# Mutating an antibody Fv against a bacterial YCII-related domain protein

The surface this Fv covered on its target, a bacterial YCII-related domain-containing protein, took in a glutamate-rich helical stretch, neighbouring strands bearing phenylalanine and glycines, and loops of mixed charge.

Target sequence: MTRYLISFDDGAMTFPEEELPEVAEASLEVVRKARDAAVWVFGGGLERQQASVVSTDGTVTNGPYPETKAVLGGFAIIDVPSREDALEWAAKIAAACRCAQEVREIMADPTV

Starting Fv: VH: QITLKESGPTLVKPTQTLTLTCTVSGFSLTDFAVHWIRQPPGKALEWLGVIYKSGNTKYNAAFMSRLTITKDNSKNQVVLTMNNMDPVDTATYYCARNGGYQTYLAYWGQGTLVTVSS VL: DIQMTQSPSSLSASVGDRVTITCKASQDVGLLFAWYQQKPGKAPKLLIYDASSRATGVPDRFSGSGYGTDFTFTISSLQPEDIATYFCQQMYKLPSTFGQGTKLEIK

Here is the predicted structure of the unmutated complex.
């Protein structure tokens, strides 16, 4: 079992706003199925607020990082047996959300 | 923090036009739709309409002949205009925003009571 | 328009009681269904979204369930601060519509 981050950038969802109920319903159905299959760990949309950057000395400044070109819009963490399984779930999420999903493997934690 | 605040007159005479302003903070009107809802005293909430981030609008058919919603993205203001006010339009008027990529109304203004009487 | 019918319209219960409110939609709204609390003179506060998810900061005693047309809202152990009117809402189709409310009082 390996955890995967499935994410999309802010602004990647370009469907007509009037269709948000249909997209939301489809997305909720995929989450429900992922929970039923015991693969759902956590996820959600991110607020479009000013990011904060906390420096190593604890200083807080306005973000994002100066060279950031894309801001995360939403994400899911799933726990599945293989990368192929993660890509299959990402395809369901992409279709439901009507936007492409990026898939990244989360490093194994040797202390668990 | 995300806030919405309704402002405008609290007393309007019958036949006059009501103009209410919703001032938003903590988010951009280029990113989120804003809804208007009202509640007559002791009665159910009534959805009036929405202005989308694009500027497109949808109105409740019961009000659409006299209802206009506009916005100014740079001023963080959404404006409700309702013509030909009647005493039955006495209500608390709210503006509200959805919760990100979901449809429910997570953030509400405090509301403003508008009384329509001679 | 989708009608939302709440039951009961008013309810009196004791502190510690389990309280159940139901809401029926005239059409299938899937999971696009929410519950709000409204105290006198205040704006509605979102309690439950997507039929069963608690909003941030909402105590565990509040819960929701249902799918399609039949939805249930429960307070597992009523507290004095829970005196309010509770509303259901669908956001599946415009115009969005609300239930008529359930006024909850303490005995």
């Amino acid at each position: 079992m390996t955890r995967y981050l499935i994410s999309f950038d802010d602004g990647a969802m370009t469907f007509p706003e009037e269709e948000l109920p249909e997209v939301a319903e489809a997305s909720l159905e995929v989450v429900r199925k992922a929970r039923d299959a015991a693969v759902w760990v956590f996820g959600g949309g991110l607020e479009r607020q000013q990011a904060s950057v906390v420096s190593t000395d604890g200083t807080v400044t306005n973000g994002p990082y100066p060279e950031t070109k894309a801001v995360l819009g939403g994400f899911a963490i799933i726990d599945v047996p293989s990368r192929e399984d993660a890509l299959e779930w990402a395809a369901k999420i992409a279709a439901a959300c009507r936007c492409a999903q990026e898939v990244r493997e989360i490093m194994a934690d040797p202390t668990v | 923090q995300i806030t919405l605040k309704e402002s405008g007159p609290t007393l309007v005479k019958p036949t006059q036009t009501l103009t209410l302003t919703c001032t938003v903070s903590g988010f951009s009107l280029t990113d989120f739709a804003v809804h208007w809802i009202r509640q007559p005293p002791g009665k159910a909430l009534e959805w009036l309409g929405v202005i989308y981030k694009s500027g497109n609008t949808k109105y409740n058919a019961a009000f659409m002949s006299r209802l206009t919603i506009t916005k100014d993205n740079s001023k963080n203001q959404v404006v409700l205009t309702m013509n030909n006010m009647d005493p039955v339009d006495t209500a608390t008027y709210y503006c509200a925003r959805n919760g990100g990529y979901q449809t429910y109304l997570a953030y509400w203004g405090q509301g403003t009571l508008v009384t329509v009487s001679s | 328009d989708i009608q939302m019918t709440q039951s009961p319209s008013s309810l009196s219960a004791s502190v510690g009681d389990r309280v159940t409110i139901t809401c029926k939609a005239s059409q299938d709204v899937g999971l696009l269904f929410a519950w709000y609390q409204q105290k006198p003179g205040k704006a509605p506060k979102l309690l439950i979204y997507d039929a069963s998810s608690r909003a941030t900061g909402v105590p565990d005693r509040f819960s929701g369930s249902g799918y399609g047309t039949d939805f249930t809202f429960t307070i597992s152990s009523l507290q004095p601060e829970d005196i309010a009117t509770y509303f259901c809402q669908q956001m599946y189709k415009l115009p969005s519509t609300f239930g008529q409310g359930t006024k909850l009082e303490i005995k």

All structures and binding outcomes here were computed, and none was measured. Binder residues are marked VH or VL and numbered sequentially along each chain; unmarked residues belong to the target. Each step was compared with the template, meaning the best design up to that point.

## Step 1: VH Gly100Arg

VH Gly100, in CDR-H3, had no consistent contact with the target. The arginine variant was predicted to bind better and became the template.

The new side chain formed a salt bridge with Asp10, hydrogen-bonded to the Leu46 backbone and lay against Glu47 and Arg48. These gains presumably outweighed the cost of approaching Arg48, which is also positive.

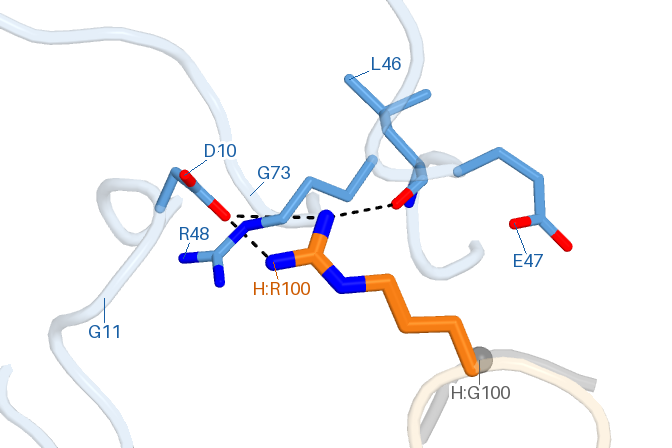
VH Gly100Arg near Asp10, Leu46, Glu47 and Arg48, with the old residue gray, the new one orange and target residues blue. Throughout, dashed lines are the polar contacts of just the one model drawn; some don't hold up in repeat predictions, and the text doesn't count them.

## Step 2: VH Ser54Asp and VH Tyr101Phe

VH Ser54, in CDR-H2, made a backbone hydrogen bond to Glu17, while VH Tyr101, in CDR-H3, rested against Phe8, Met13 and Gly45. The model suggested that the pair left recognition about the same, so the template stayed.

The phenylalanine kept the same partners, suggesting that those contacts did not need the hydroxyl. The aspartate lost the hydrogen bond and put a negative charge beside Glu17. Neither mutation was tested alone.

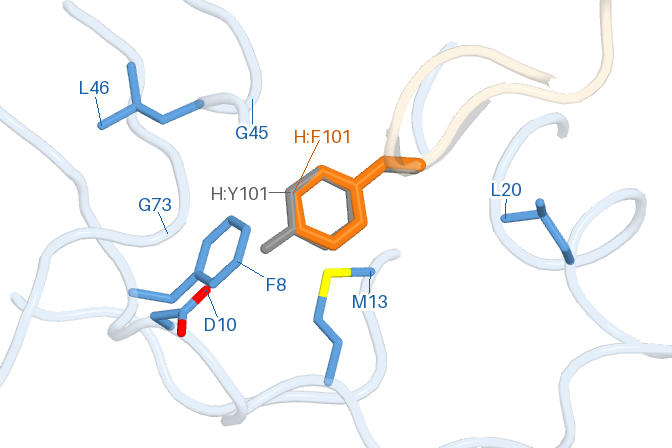
VH Tyr101Phe with target Phe8, Met13 and Gly45.

## Step 3: VH Tyr101Pro

This mutation replaced the ring lying against Phe8, Met13 and Gly45. Carrying proline, the binder was impaired in predicted binding, and the mutation was dropped.

Proline made no lasting target contact. The salt bridges from VH Asp31 to Arg48 and VH Arg97 to Glu47 also disappeared, although new contacts formed, including a bridge from VH Arg100 to Glu47. Losing the aromatic surface probably hurt, and proline may also have distorted the loop.

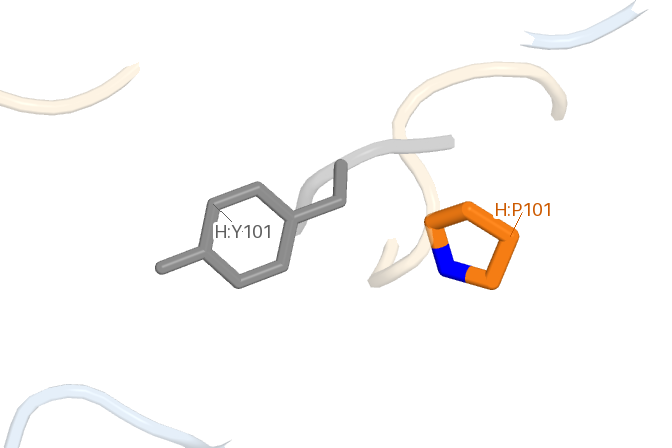
VH Tyr101Pro, with the earlier binder superimposed on the new pose.

## Step 4: VH Tyr101Trp and VL Leu32Phe

VH Tyr101 sat against Phe8, Met13 and Gly45, and VL Leu32, in CDR-L1, against Pro21 and Ala24 on the helix. With both enlarged, the modelled binder fell far short of the template and was set aside.

No reliable binding pose emerged, so this step alone could not show which mutation was responsible.

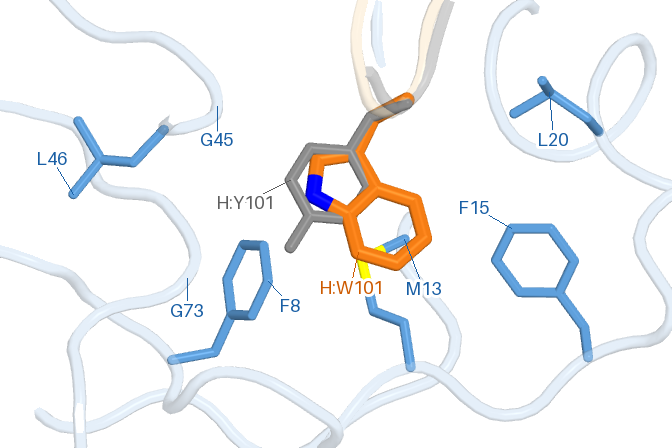
VH Tyr101Trp with target Phe8, Met13, Phe15 and Gly45.

## Step 5: VL Leu32Phe

Here only the leucine facing Pro21 and Ala24 changed. In two words, the prediction was much worse, and leucine stayed.

Again the model could not place the Fv with confidence. A rigid ring may be too bulky so close to the helix. This mutation was enough for a large loss, which left the effect of VH Tyr101Trp unknown.

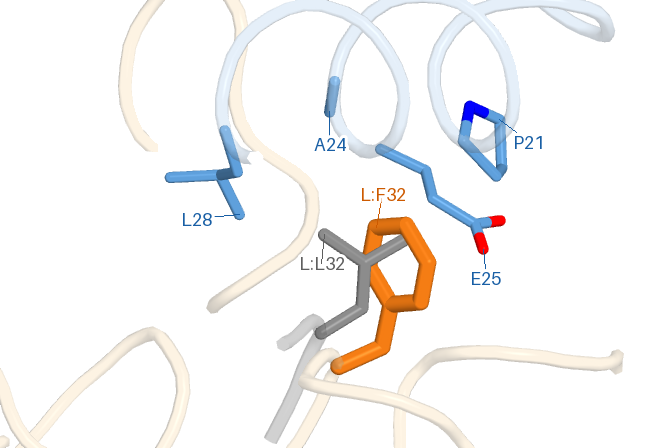
VL Leu32Phe with target Pro21, Ala24, Glu25 and Leu28.

## Step 6: VL Leu31His

VL Leu31, in CDR-L1, touched Leu28 and made a backbone hydrogen bond to Glu25. The computed verdict was a binder likely far looser than the template, so histidine was rejected.

The pose was too uncertain to read contacts from. Plausibly, a polar ring was a poor substitute in a hydrophobic contact between leucines.

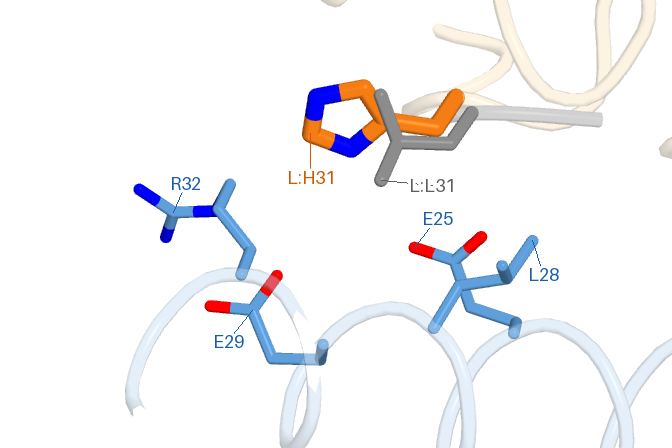
VL Leu31His overlaid on the earlier design's pose, with target Glu25, Leu28, Glu29 and Arg32.

## Step 7: VL Tyr92Arg

VL Tyr92, in CDR-L3, only grazed Pro21. The arginine variant was predicted to bind better and became the template.

Arginine lay along Glu25 and formed a salt bridge with it, while the VL Leu31 backbone hydrogen bond to that glutamate was lost. Trading a marginal contact for a charge pair on the acidic helix probably explained the gain.

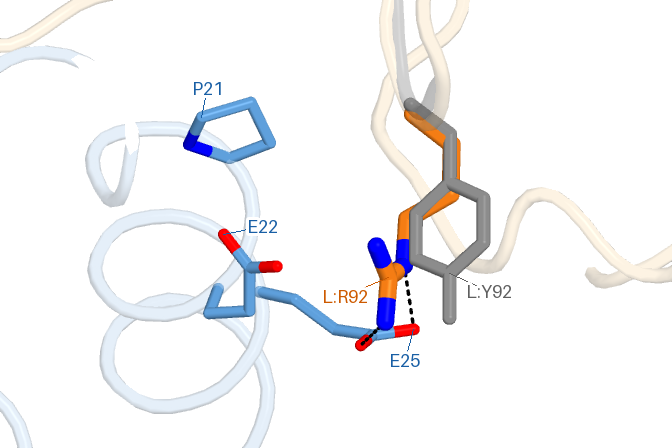
VL Tyr92Arg with target Pro21, Glu22 and Glu25.

## Step 8: VH Asp31Tyr

VH Asp31, in CDR-H1, leaned on Arg48 and made a salt bridge with it. The model suggested little effect on recognition, and aspartate was retained.

Tyrosine stayed against Arg48 and hydrogen-bonded to it, and VH Phe32 came into contact with it too. These interactions may have offset the lost charge pair.

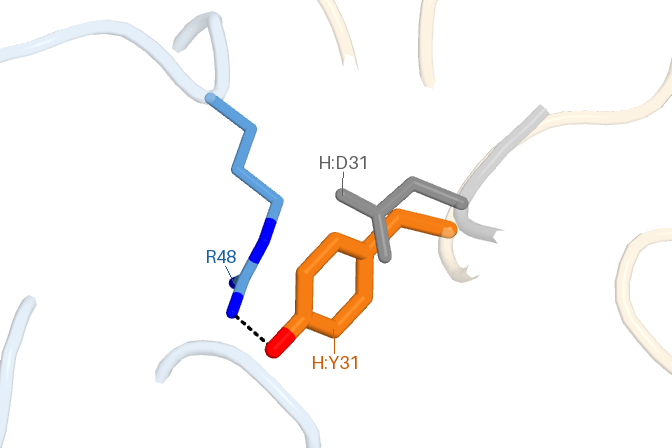
VH Asp31Tyr beside target Arg48.

## Step 9: VH Gly99Arg and VL Met91Ser

VH Gly99, in CDR-H3, had no persistent target contact, and VL Met91, in CDR-L3, merely brushed Pro21. Carrying both mutations, the binder improved in predicted binding and became the template.

Neither new residue engaged the target more than its predecessor. However, VH Tyr101 now touched Gly73 and hydrogen-bonded to its backbone. An indirect adjustment of CDR-H3 was a possible reason, but neither mutation could be credited alone.

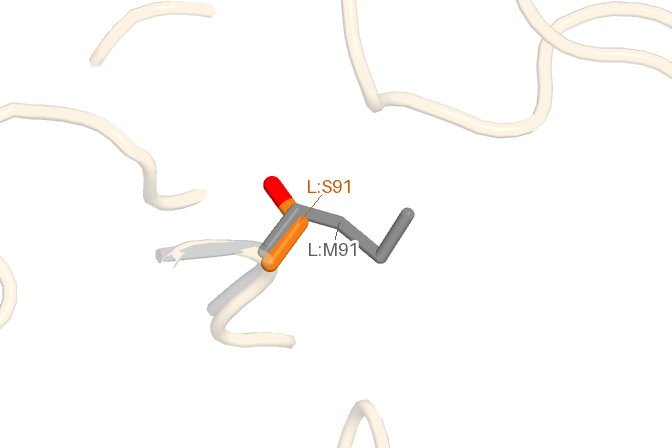
Close-up of VL Met91Ser.

## Step 10: VH Asp31Glu

This mutation lengthened the acidic side chain paired with Arg48 by one methylene. The computed result was likely on par with the template, which was kept.

Glutamate preserved both the contact and the salt bridge, so the exact reach seemed to matter little.

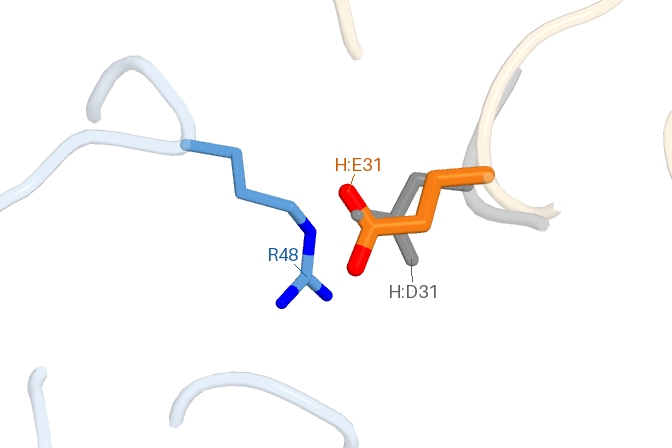
VH Asp31Glu beside target Arg48.

## Step 11: VH Lys58Asn

VH Lys58, in CDR-H2, had only a glancing contact with Glu18. The asparagine variant was predicted to bind about equally and was not carried forward.

Asparagine made no sustained contact, while VH Ala33 gained a backbone hydrogen bond to Glu17. The lysine was probably too peripheral for its charge to contribute much.

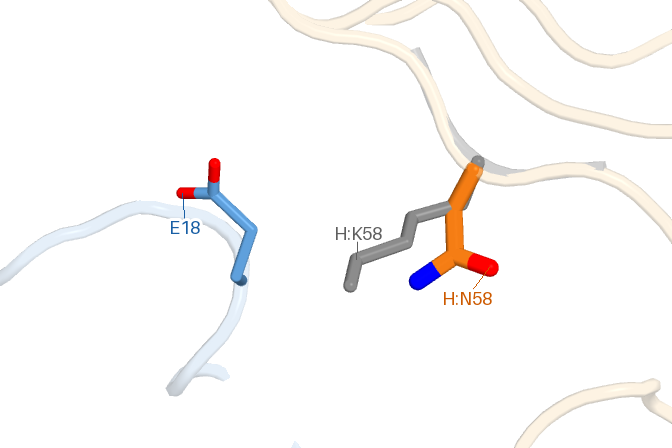
VH Lys58Asn with target Glu18.

## Step 12: VL Leu32Trp

Tryptophan replaced the leucine seated on Pro21 and Ala24. The model suggested that this severely hindered recognition, and the template stood.

The indole touched Ala24, Glu25 and Leu28 but not Pro21. VL Leu31 lost its contact with Leu28, and VL Arg92 no longer lay along Glu25. As with phenylalanine, bulk was the likely problem, here apparently crowding out the neighbours.

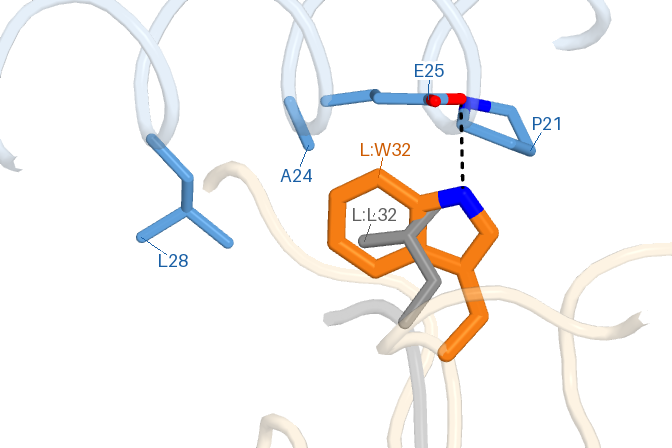
VL Leu32Trp with target Pro21, Ala24, Glu25 and Leu28.

## Step 13: VL Leu32Ile

The same leucine, against Pro21 and Ala24, was exchanged for its isomer. Carrying isoleucine, the binder was essentially unchanged in predicted binding, so leucine remained.

Isoleucine touched Ala24 and Glu25, and a hydrogen bond from VH Asn56 to Glu18 was lost. Set beside the aromatic variants, this suggested that size mattered more than branching.

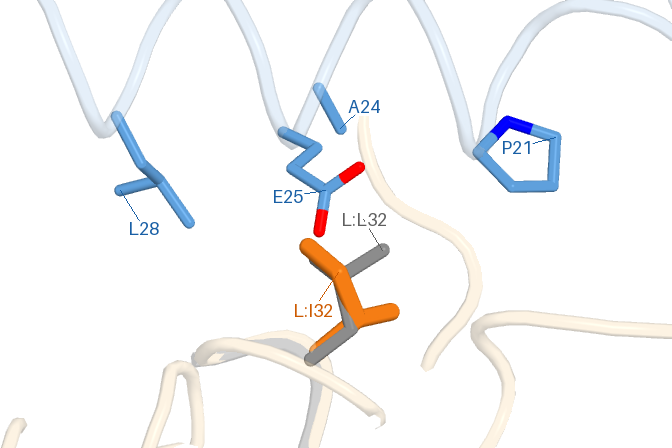
VL Leu32Ile with target Pro21, Ala24, Glu25 and Leu28.

## Step 14: VH Tyr52Asn

VH Tyr52, in CDR-H2, spanned Glu17 and Glu18. With asparagine in place, the modelled binder underperformed the template and was dropped.

Asparagine reached only Glu17, and VH Asn56 lost its hydrogen bond to Glu18. New polar contacts, from VH Ser54 to Glu17 and from VH Arg97 and VH Tyr107 to Glu47, did not compensate. The ring probably supplied a broad surface for the glutamates' methylene groups.

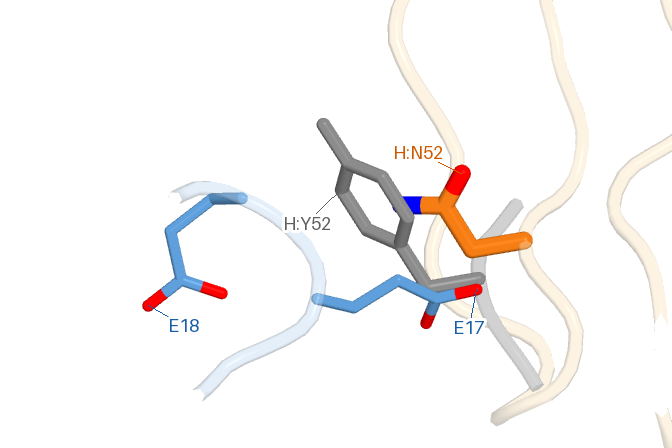
VH Tyr52Asn with target Glu17 and Glu18.

## Step 15: VH Asp31Tyr

The aspartate paired with Arg48 was again changed to tyrosine, now on the template from step 9. In a word, the prediction was neutral, and the template was kept.

Tyrosine again touched Arg48 and hydrogen-bonded to it, plausibly standing in for the salt bridge. Elsewhere, VL Arg92 gained a bridge to Glu22 and VH Asn56 lost its bond to Glu18.

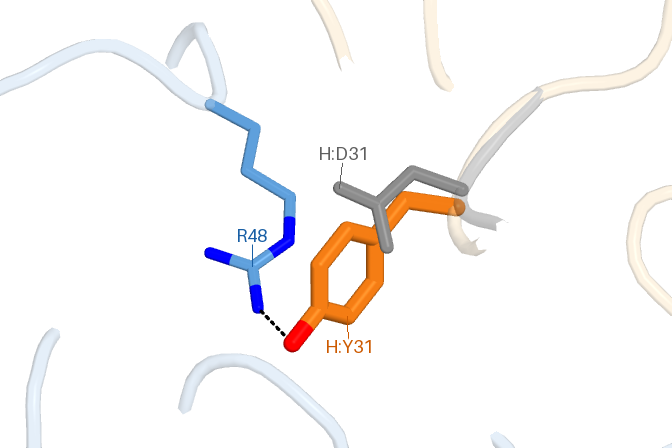
VH Asp31Tyr next to target Arg48.

## Step 16: VH Arg100Trp

VH Arg100 paired with Asp10, hydrogen-bonded to the Leu46 backbone and lay against Arg48. The tryptophan variant was computed as likely looser than the template, so arginine stayed.

Tryptophan kept only the Arg48 contact. VH Tyr101 came away from Phe8 and Gly45, and VH Asp31 lost its packing against Arg48, although VH Arg99 gained a salt bridge to Glu47. Bulk alone apparently could not replace arginine's polar interactions.

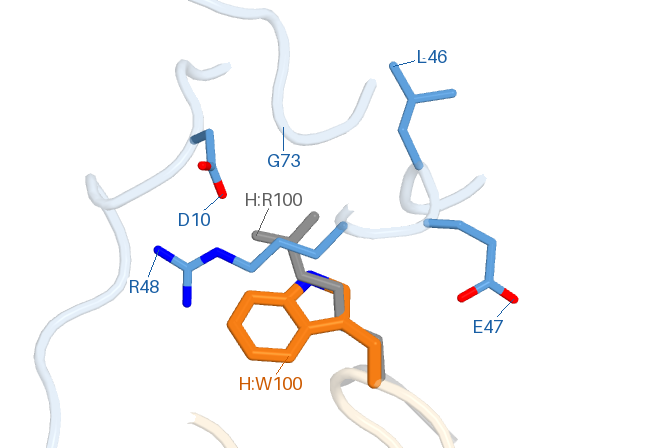
VH Arg100Trp with target Asp10, Leu46, Glu47 and Arg48.

## The resulting design

The best design was the template from step 9, carrying VH Gly99Arg, VH Gly100Arg, VL Met91Ser and VL Tyr92Arg. It was predicted to bind far better than the start, with a confidently modelled interface.

Final Fv: VH: QITLKESGPTLVKPTQTLTLTCTVSGFSLTDFAVHWIRQPPGKALEWLGVIYKSGNTKYNAAFMSRLTITKDNSKNQVVLTMNNMDPVDTATYYCARNRRYQTYLAYWGQGTLVTVSS VL: DIQMTQSPSSLSASVGDRVTITCKASQDVGLLFAWYQQKPGKAPKLLIYDASSRATGVPDRFSGSGYGTDFTFTISSLQPEDIATYFCQQSRKLPSTFGQGTKLEIK

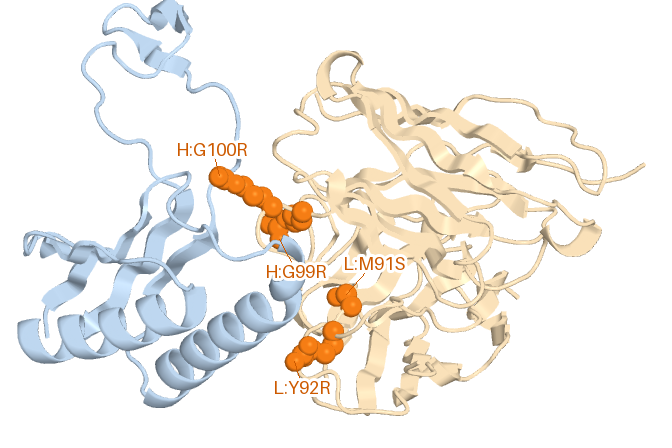
The whole final complex, with the target pale blue, the binder pale orange and side chains that differ from the start as orange spheres.

## What this target wants from a binder

The predictions favored arginine where it could reach a target carboxylate: at VH 100 for Asp10, and at VL 92 for Glu25. They also favored aromatic rings at VH 101, against Phe8, Met13 and Gly45, and at VH 52, across Glu17 and Glu18. Along the helix, medium-sized aliphatic side chains fared best, with leucine at VL 31 and leucine or isoleucine at VL 32.

VH Arg99 and VL Ser91 were favored as a pair, possibly through an indirect effect. VH 31 accepted aspartate, glutamate or tyrosine opposite Arg48, and VH 58 tolerated losing its charge.

The largest predicted penalties argued against aromatics at VL 32 and histidine at VL 31. The model also disfavored proline at VH 101, asparagine at VH 52 and tryptophan at VH 100.